# Antibody substitutions against Sulfurisphaera tokodaii GlmS

The target is glutamine--fructose-6-phosphate aminotransferase (GlmS) from Sulfurisphaera tokodaii.

Target sequence, possibly one domain (residues unprefixed): VIEEIKNAERVIVIGAGTSYHAGLYFSIELNRLGINSLPVIASEYYNVRSKKGDLVFAISQSGETIDVLQGIRMMRNSGAKIISLTNVIESAIARESDYKIYMRAGPEIGVAATKTFTTQLASILFILSVLKKENLKKMEK

Starting Fv (heavy H:, light L:, each numbered sequentially): VH: QLQLQESGPGLVKPSETLTLTCTVSGGSISSRSYYWVWIRQPPGKGLEWIGHIYYSGRTYYNPSLKSRVTVSVDTSKNQFSLKLNSVAATDTALYYCARTFYGDLGSAFDIWGQGTLVTVSS VL: QSALTQPASVSGSPGQSITISCTGTSSDVGSYNLVSWYQQHPGKAPELMIYKVSNRPSGVSDRFSGSKSGNTASLTISGLQAEDEADYYCSSYTSDYTWVFGGGTKLTVL

In silico complex, binder last:
């Protein structure tokens, strides 16, 4: 997963609602690290022209967010590779992804949308911390 | 409280075009979270999804109706519309507008209009 | 011709539990956790009872529950009451980016 992010010509980050906001943060931090990134509101996926060399980072807690699913299908058909960040093994989005990252939180309980966002951010921060470490190692050489 | 209200003619002649309008009140049709839907129900029969529209104009249609149907949106009036061409007696139905949400926590038709009966008769 | 198969009718006595089935294919019910259930009283618009297979929207009684196994989803109503007498429709997302409904089930409370 880290190698795919580092080697991508562009990282497209797609999500709906609070997942979009988590993805926006990720995209901003990727750009700060010198990794070309475009955040996408899932319902606006039609406005994005993807190509070979693009990596799509799909954020969906349920793995059944229809706009995300339709978006990754369109982008995969244009040659992009798909990484999913979900909490549900064998969900539709996970099944259609080339690489899968599962969130470390327990099951969504009650009205805990805030817990879902926190879990998404924790996963994103971990990825960013590994990328930052690898950037520092390259600069030392 | 968001509400949907259908309007249009109750009687349409065969081979003519049926036009219905749905007015959204208590909320904005311009939403990145929702799609605006037409569903119909022939008398004494079940529900049939016709199609839906995103507020920017993007549509999906039932393949069985796709050649005859157009759904459009007018964000300045907070309305969306159905046109069904070349109607026949089999298009007689109660027509509903509805809202669907495509969210991280699910999707369904969560708000419905009252429905408007359209009869196709000469 | 409905895309999803439901029994035409079911019946039960007050206080009993009943189950309504909704059978689709591997291209709809079998592939997506995007099944919803609607209650329709005579002369009224449908009302959302269950979404995402088993979730209840706010204001829907916990007597209503949903489940899915393979290509078949189920709606269960426990503690049956007279006001539960209505038509019930399932719906599913499909691989063709469309929505389909079941043919409907008339529930009679005896």

All structures and binding effects described here come from computational prediction, not from experiment.

## H:S107N

With the starting Fv as the template, what does asparagine at this CDR-H3 position do?

Result: The modelled interface probably deteriorates, so the template stays. Serine only grazes I66, whereas asparagine rests against it. H:Y102 gains A16 but loses its packing with I66, suggesting that the polar amide competes for this hydrophobic spot.

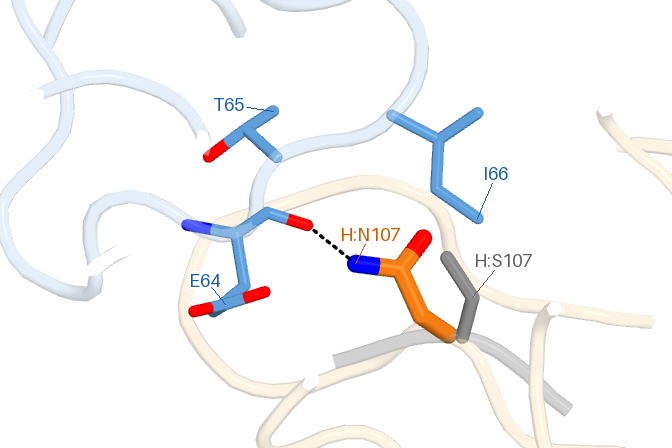
H:S107N beside E64, T65 and I66, with the old side chain gray, the new one orange and target residues blue. Throughout, dashed lines are the polar contacts of just the one model drawn; the text follows the consensus of the predictions, so the two can differ.

## H:S33N, H:F101D and H:L105S

How does a candidate fare with a CDR-H1 asparagine and two CDR-H3 hydrophobic residues made polar?

Result: Predicted affinity barely moves, and the template stands. None of these positions holds the target steadily, before or after. H:Y55 gains a hydrogen bond to E44 while H:D104 loses those to S19 and S60, possibly an even trade.

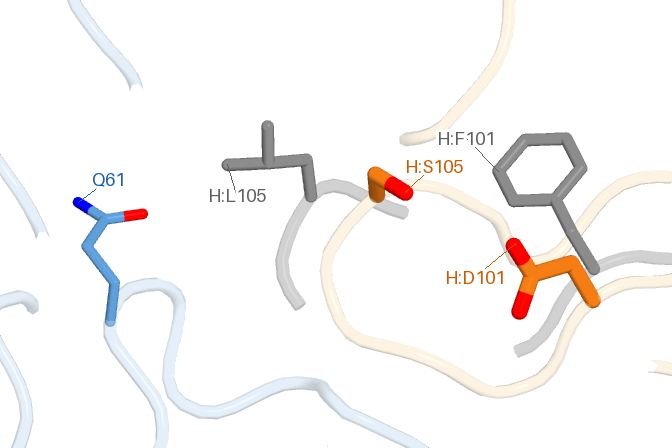
H:L105S and H:F101D with Q61.

## H:H52S, H:F101D and H:L105S

What if the same CDR-H3 pair accompanies serine in CDR-H2?

Result: Predicted binding stays level, so nothing is kept. Neither histidine nor serine at H:52 engages the target. H:Y102 gains backbone hydrogen bonds with I66 and D67, but H:D104 loses its bonds to S60 and Q61.

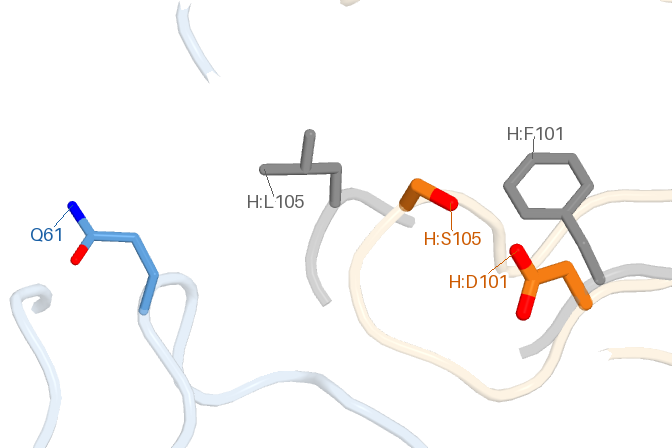
H:L105S and H:F101D with Q61.

## H:H52Y and H:Y54S

What follows from adding one CDR-H2 tyrosine and removing another?

Result: Predicted affinity decreases sharply, and the candidate is dropped. The model cannot place this antibody reliably, so its contacts are unknown. Losing the packing and hydrogen bonds of H:Y54 with S43 and E44 is a plausible cause, although bulk at H:52 could contribute.

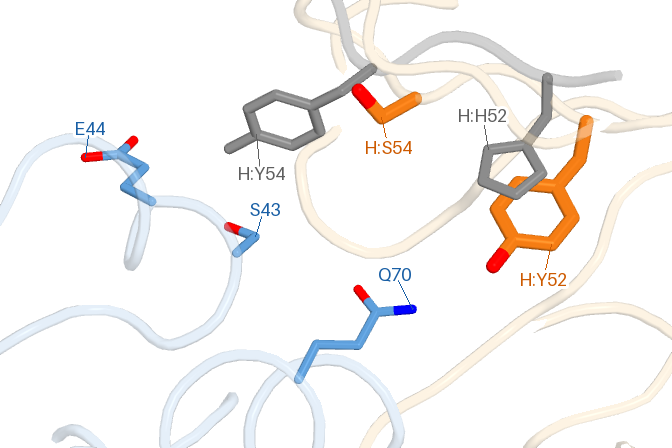
H:Y54S and H:H52Y with S43, E44 and Q70.

## H:F101D and H:L105S

What does the CDR-H3 pair do alone?

Result: The modelled interface is about as good as before, and the template remains. H:101 still has no steady partner, and H:105 gives up a faint contact with Q61. New H:Y102 backbone bonds to I66 and D67 may balance the bonds H:D104 loses to S19 and S60.

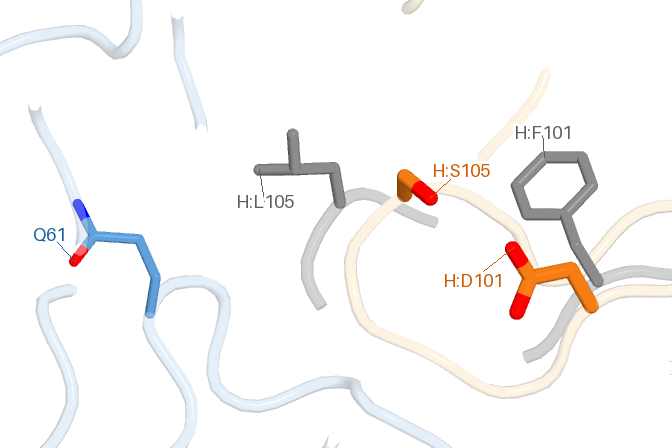
H:L105S and H:F101D with Q61.

## H:H52N, H:F101D and H:L105S

How does the pair fare with asparagine at H:52?

Result: This combination is predicted to improve binding and becomes the template. Since the pair alone is neutral, asparagine makes the difference in this background. The contacts do not explain why: H:N52 has no steady target partner, and the shifts at H:Y102 and H:D104 match those seen with serine.

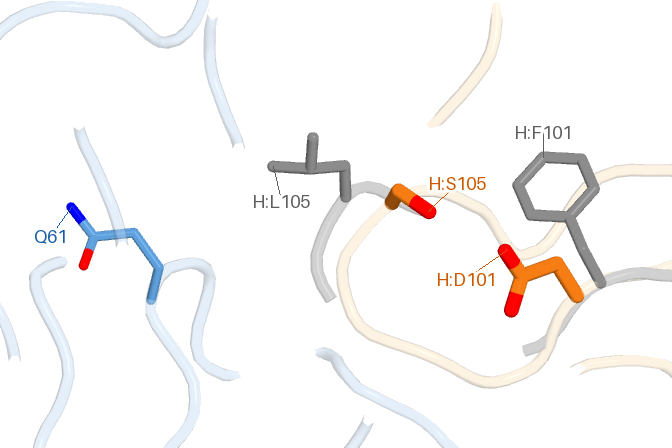
H:L105S and H:F101D with Q61.

## H:S33N, H:N52H and H:T100H

What happens when histidine returns to H:52 alongside substitutions in CDR-H1 and CDR-H3?

Result: The modelled interface deteriorates, so the template is retained. H:H100 brushes I66, where threonine has no steady contact, and H:33 and H:52 remain unengaged. Removing H:N52 may be the cost, but the substitutions are not separated here.

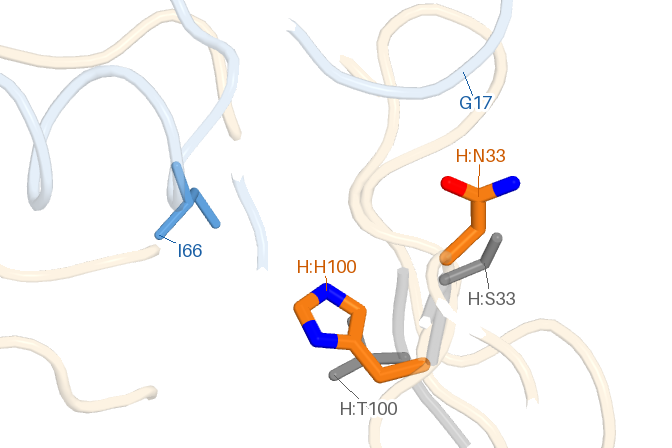
H:T100H and H:S33N with G17 and I66.

## H:R32Y and H:S56R

What comes of replacing a CDR-H1 arginine with tyrosine while adding arginine to CDR-H2?

Result: Predicted affinity increases, and both substitutions enter the template. H:Y32 preserves the I41 packing and the backbone hydrogen bond to S43, and also lies against E44. The salt bridge with E44 passes from H:R32 to H:R56, where serine has no steady contact. The pair seems to give E44 both an aromatic neighbour and a countercharge.

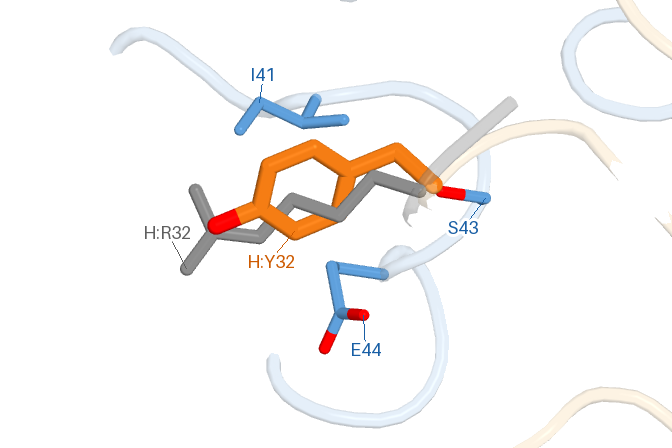
H:R32Y with I41, S43 and E44.

## H:Y60N

How does exchanging this CDR-H2 ring for a short amide affect the design?

Result: Predicted binding is essentially unchanged, and tyrosine stays. Asparagine gives up the hydrogen bonds to Y45 and Q70 and the packing against Q70, which suggests these contacts are dispensable.

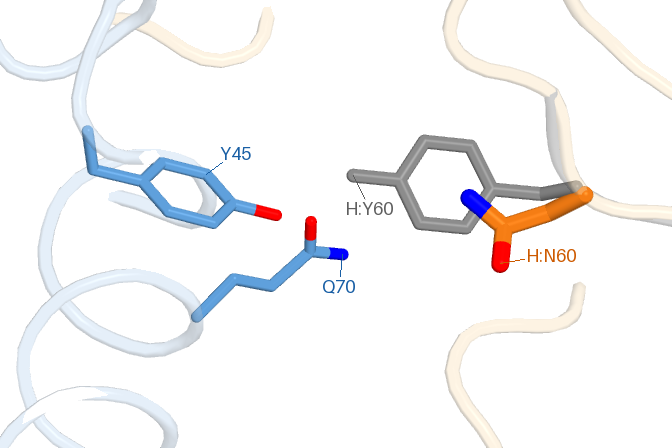
H:Y60N with Y45 and Q70.

## H:N52H and L:D96S

What if histidine at H:52 is combined with removal of a CDR-L3 charge?

Result: These substitutions are predicted to impair binding and are discarded. Neither position contacts the target steadily in either form. Elsewhere, L:K52 gains a salt bridge with E108 and H:Y60 loses its packing against Q70, changes that leave the decline unexplained.

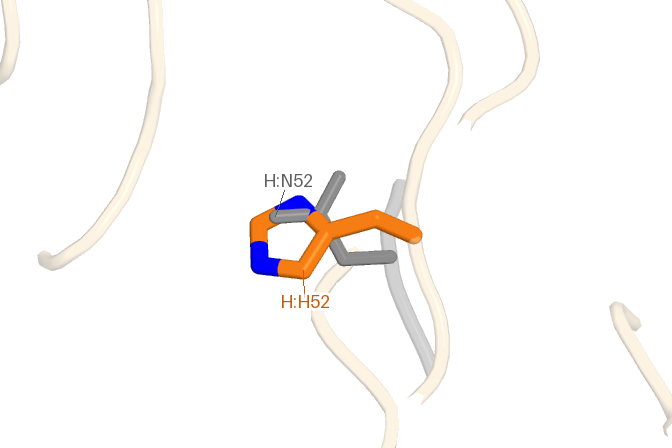
H:N52H, with no target residue near enough to draw.

## H:N52H, H:S107V and L:D96S

How do those two substitutions fare with valine added at H:107?

Result: Predicted affinity roughly matches that of the template, which is kept. Comparison with the previous candidate suggests that valine offsets the penalty. It lacks even serine's glancing contacts with E64 and I66, so it may act through loop shape.

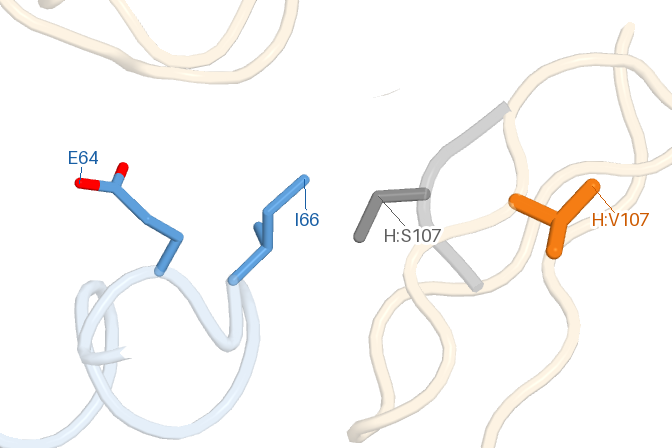
H:S107V with E64 and I66.

## H:Y102R and L:Y97T

What is the effect of replacing a tyrosine in each CDR3?

Result: The modelled interface deteriorates severely, and both tyrosines stay. In the template, H:Y102 lies against I66 and D67, and L:Y97 against Q70 and R73. The candidate has no dependable binding orientation. Losing these broad aromatic surfaces is a likely reason, though neither substitution is tested alone.

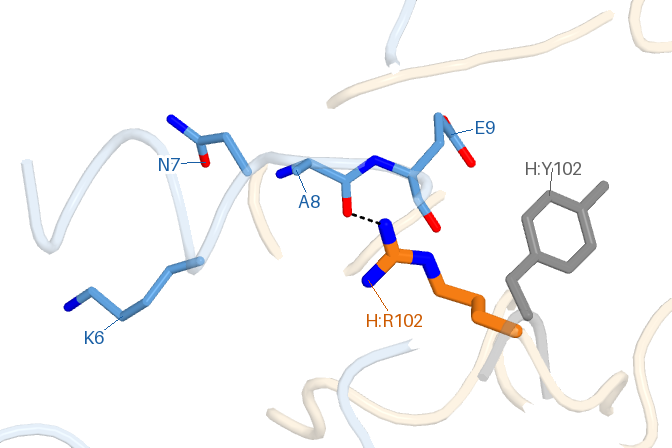
H:Y102R with K6, N7, A8 and E9, the old binder superimposed on the new pose.

## H:S33T, H:D104E, H:S107V and L:T94A

What does a longer CDR-H3 acid do alongside three substitutions of small residues?

Result: Predicted affinity increases slightly, making this the template. H:D104 holds only T65, whereas H:E104 also hydrogen-bonds to S19 and the Q61 backbone. The extra methylene plausibly helps the carboxylate reach into this polar pocket. The other new residues make no steady contacts, but they may share the credit.

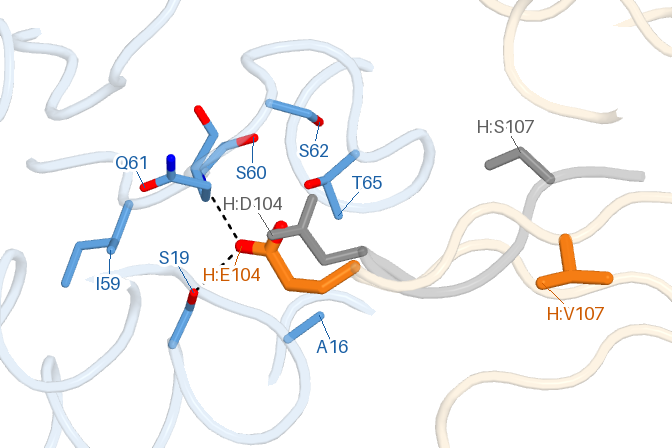
H:D104E and H:S107V with target residues including S19, Q61 and T65.

## H:Y54N

What happens when asparagine replaces this CDR-H2 tyrosine?

Result: The substitution is predicted to impair binding and is not kept. Asparagine retains none of tyrosine's packing or hydrogen bonds with S43 and E44, and H:Y32 also loses I41, S43 and E44. New hydrogen bonds elsewhere to E44 and Y46 do not compensate, suggesting that the ring organizes this whole patch.

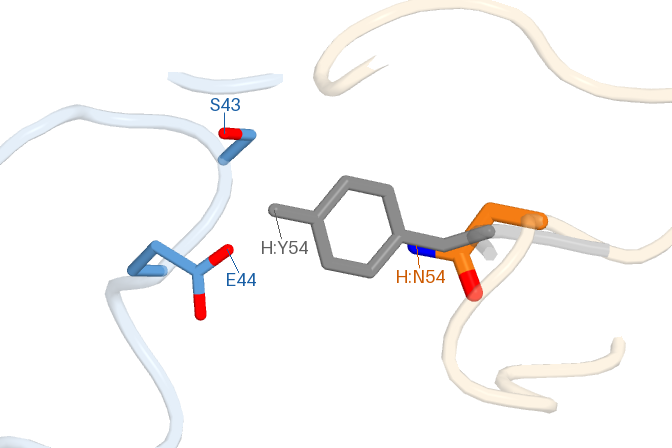
H:Y54N with S43 and E44.

## The final template

The best design carries H:R32Y, H:S33T, H:H52N, H:S56R, H:F101D, H:D104E, H:L105S, H:S107V and L:T94A. Its predicted binding is far better than that of the starting Fv.

Final sequence: VH: QLQLQESGPGLVKPSETLTLTCTVSGGSISSYTYYWVWIRQPPGKGLEWIGNIYYRGRTYYNPSLKSRVTVSVDTSKNQFSLKLNSVAATDTALYYCARTDYGESGVAFDIWGQGTLVTVSS VL: QSALTQPASVSGSPGQSITISCTGTSSDVGSYNLVSWYQQHPGKAPELMIYKVSNRPSGVSDRFSGSKSGNTASLTISGLQAEDEADYYCSSYASDYTWVFGGGTKLTVL

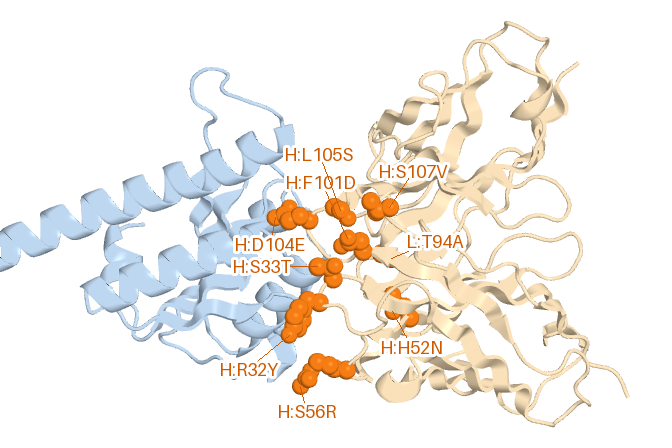
The whole final complex, with the target pale blue, the binder pale orange and side chains that differ from the start as orange spheres.

## What this target wants

Around I41, S43 and E44, the predictions favor tyrosine at H:54, plus H:Y32 paired with a positive H:R56. Around I66, D67, Q70 and R73, the favored designs retain the aromatic residues H:Y102 and L:Y97, supported by H:Y35, L:Y32, L:Y93 and L:W99, whose importance is untested. The pocket formed by S19, Q61 and T65 appears to suit glutamate at H:104. Asparagine at H:52, and possibly valine at H:107, seem to help indirectly, while H:60 tolerates a smaller side chain.

The predictions argue against shrinking H:Y54, replacing H:Y102 and L:Y97 together and, less certainly, restoring histidine at H:52 or placing asparagine at H:107.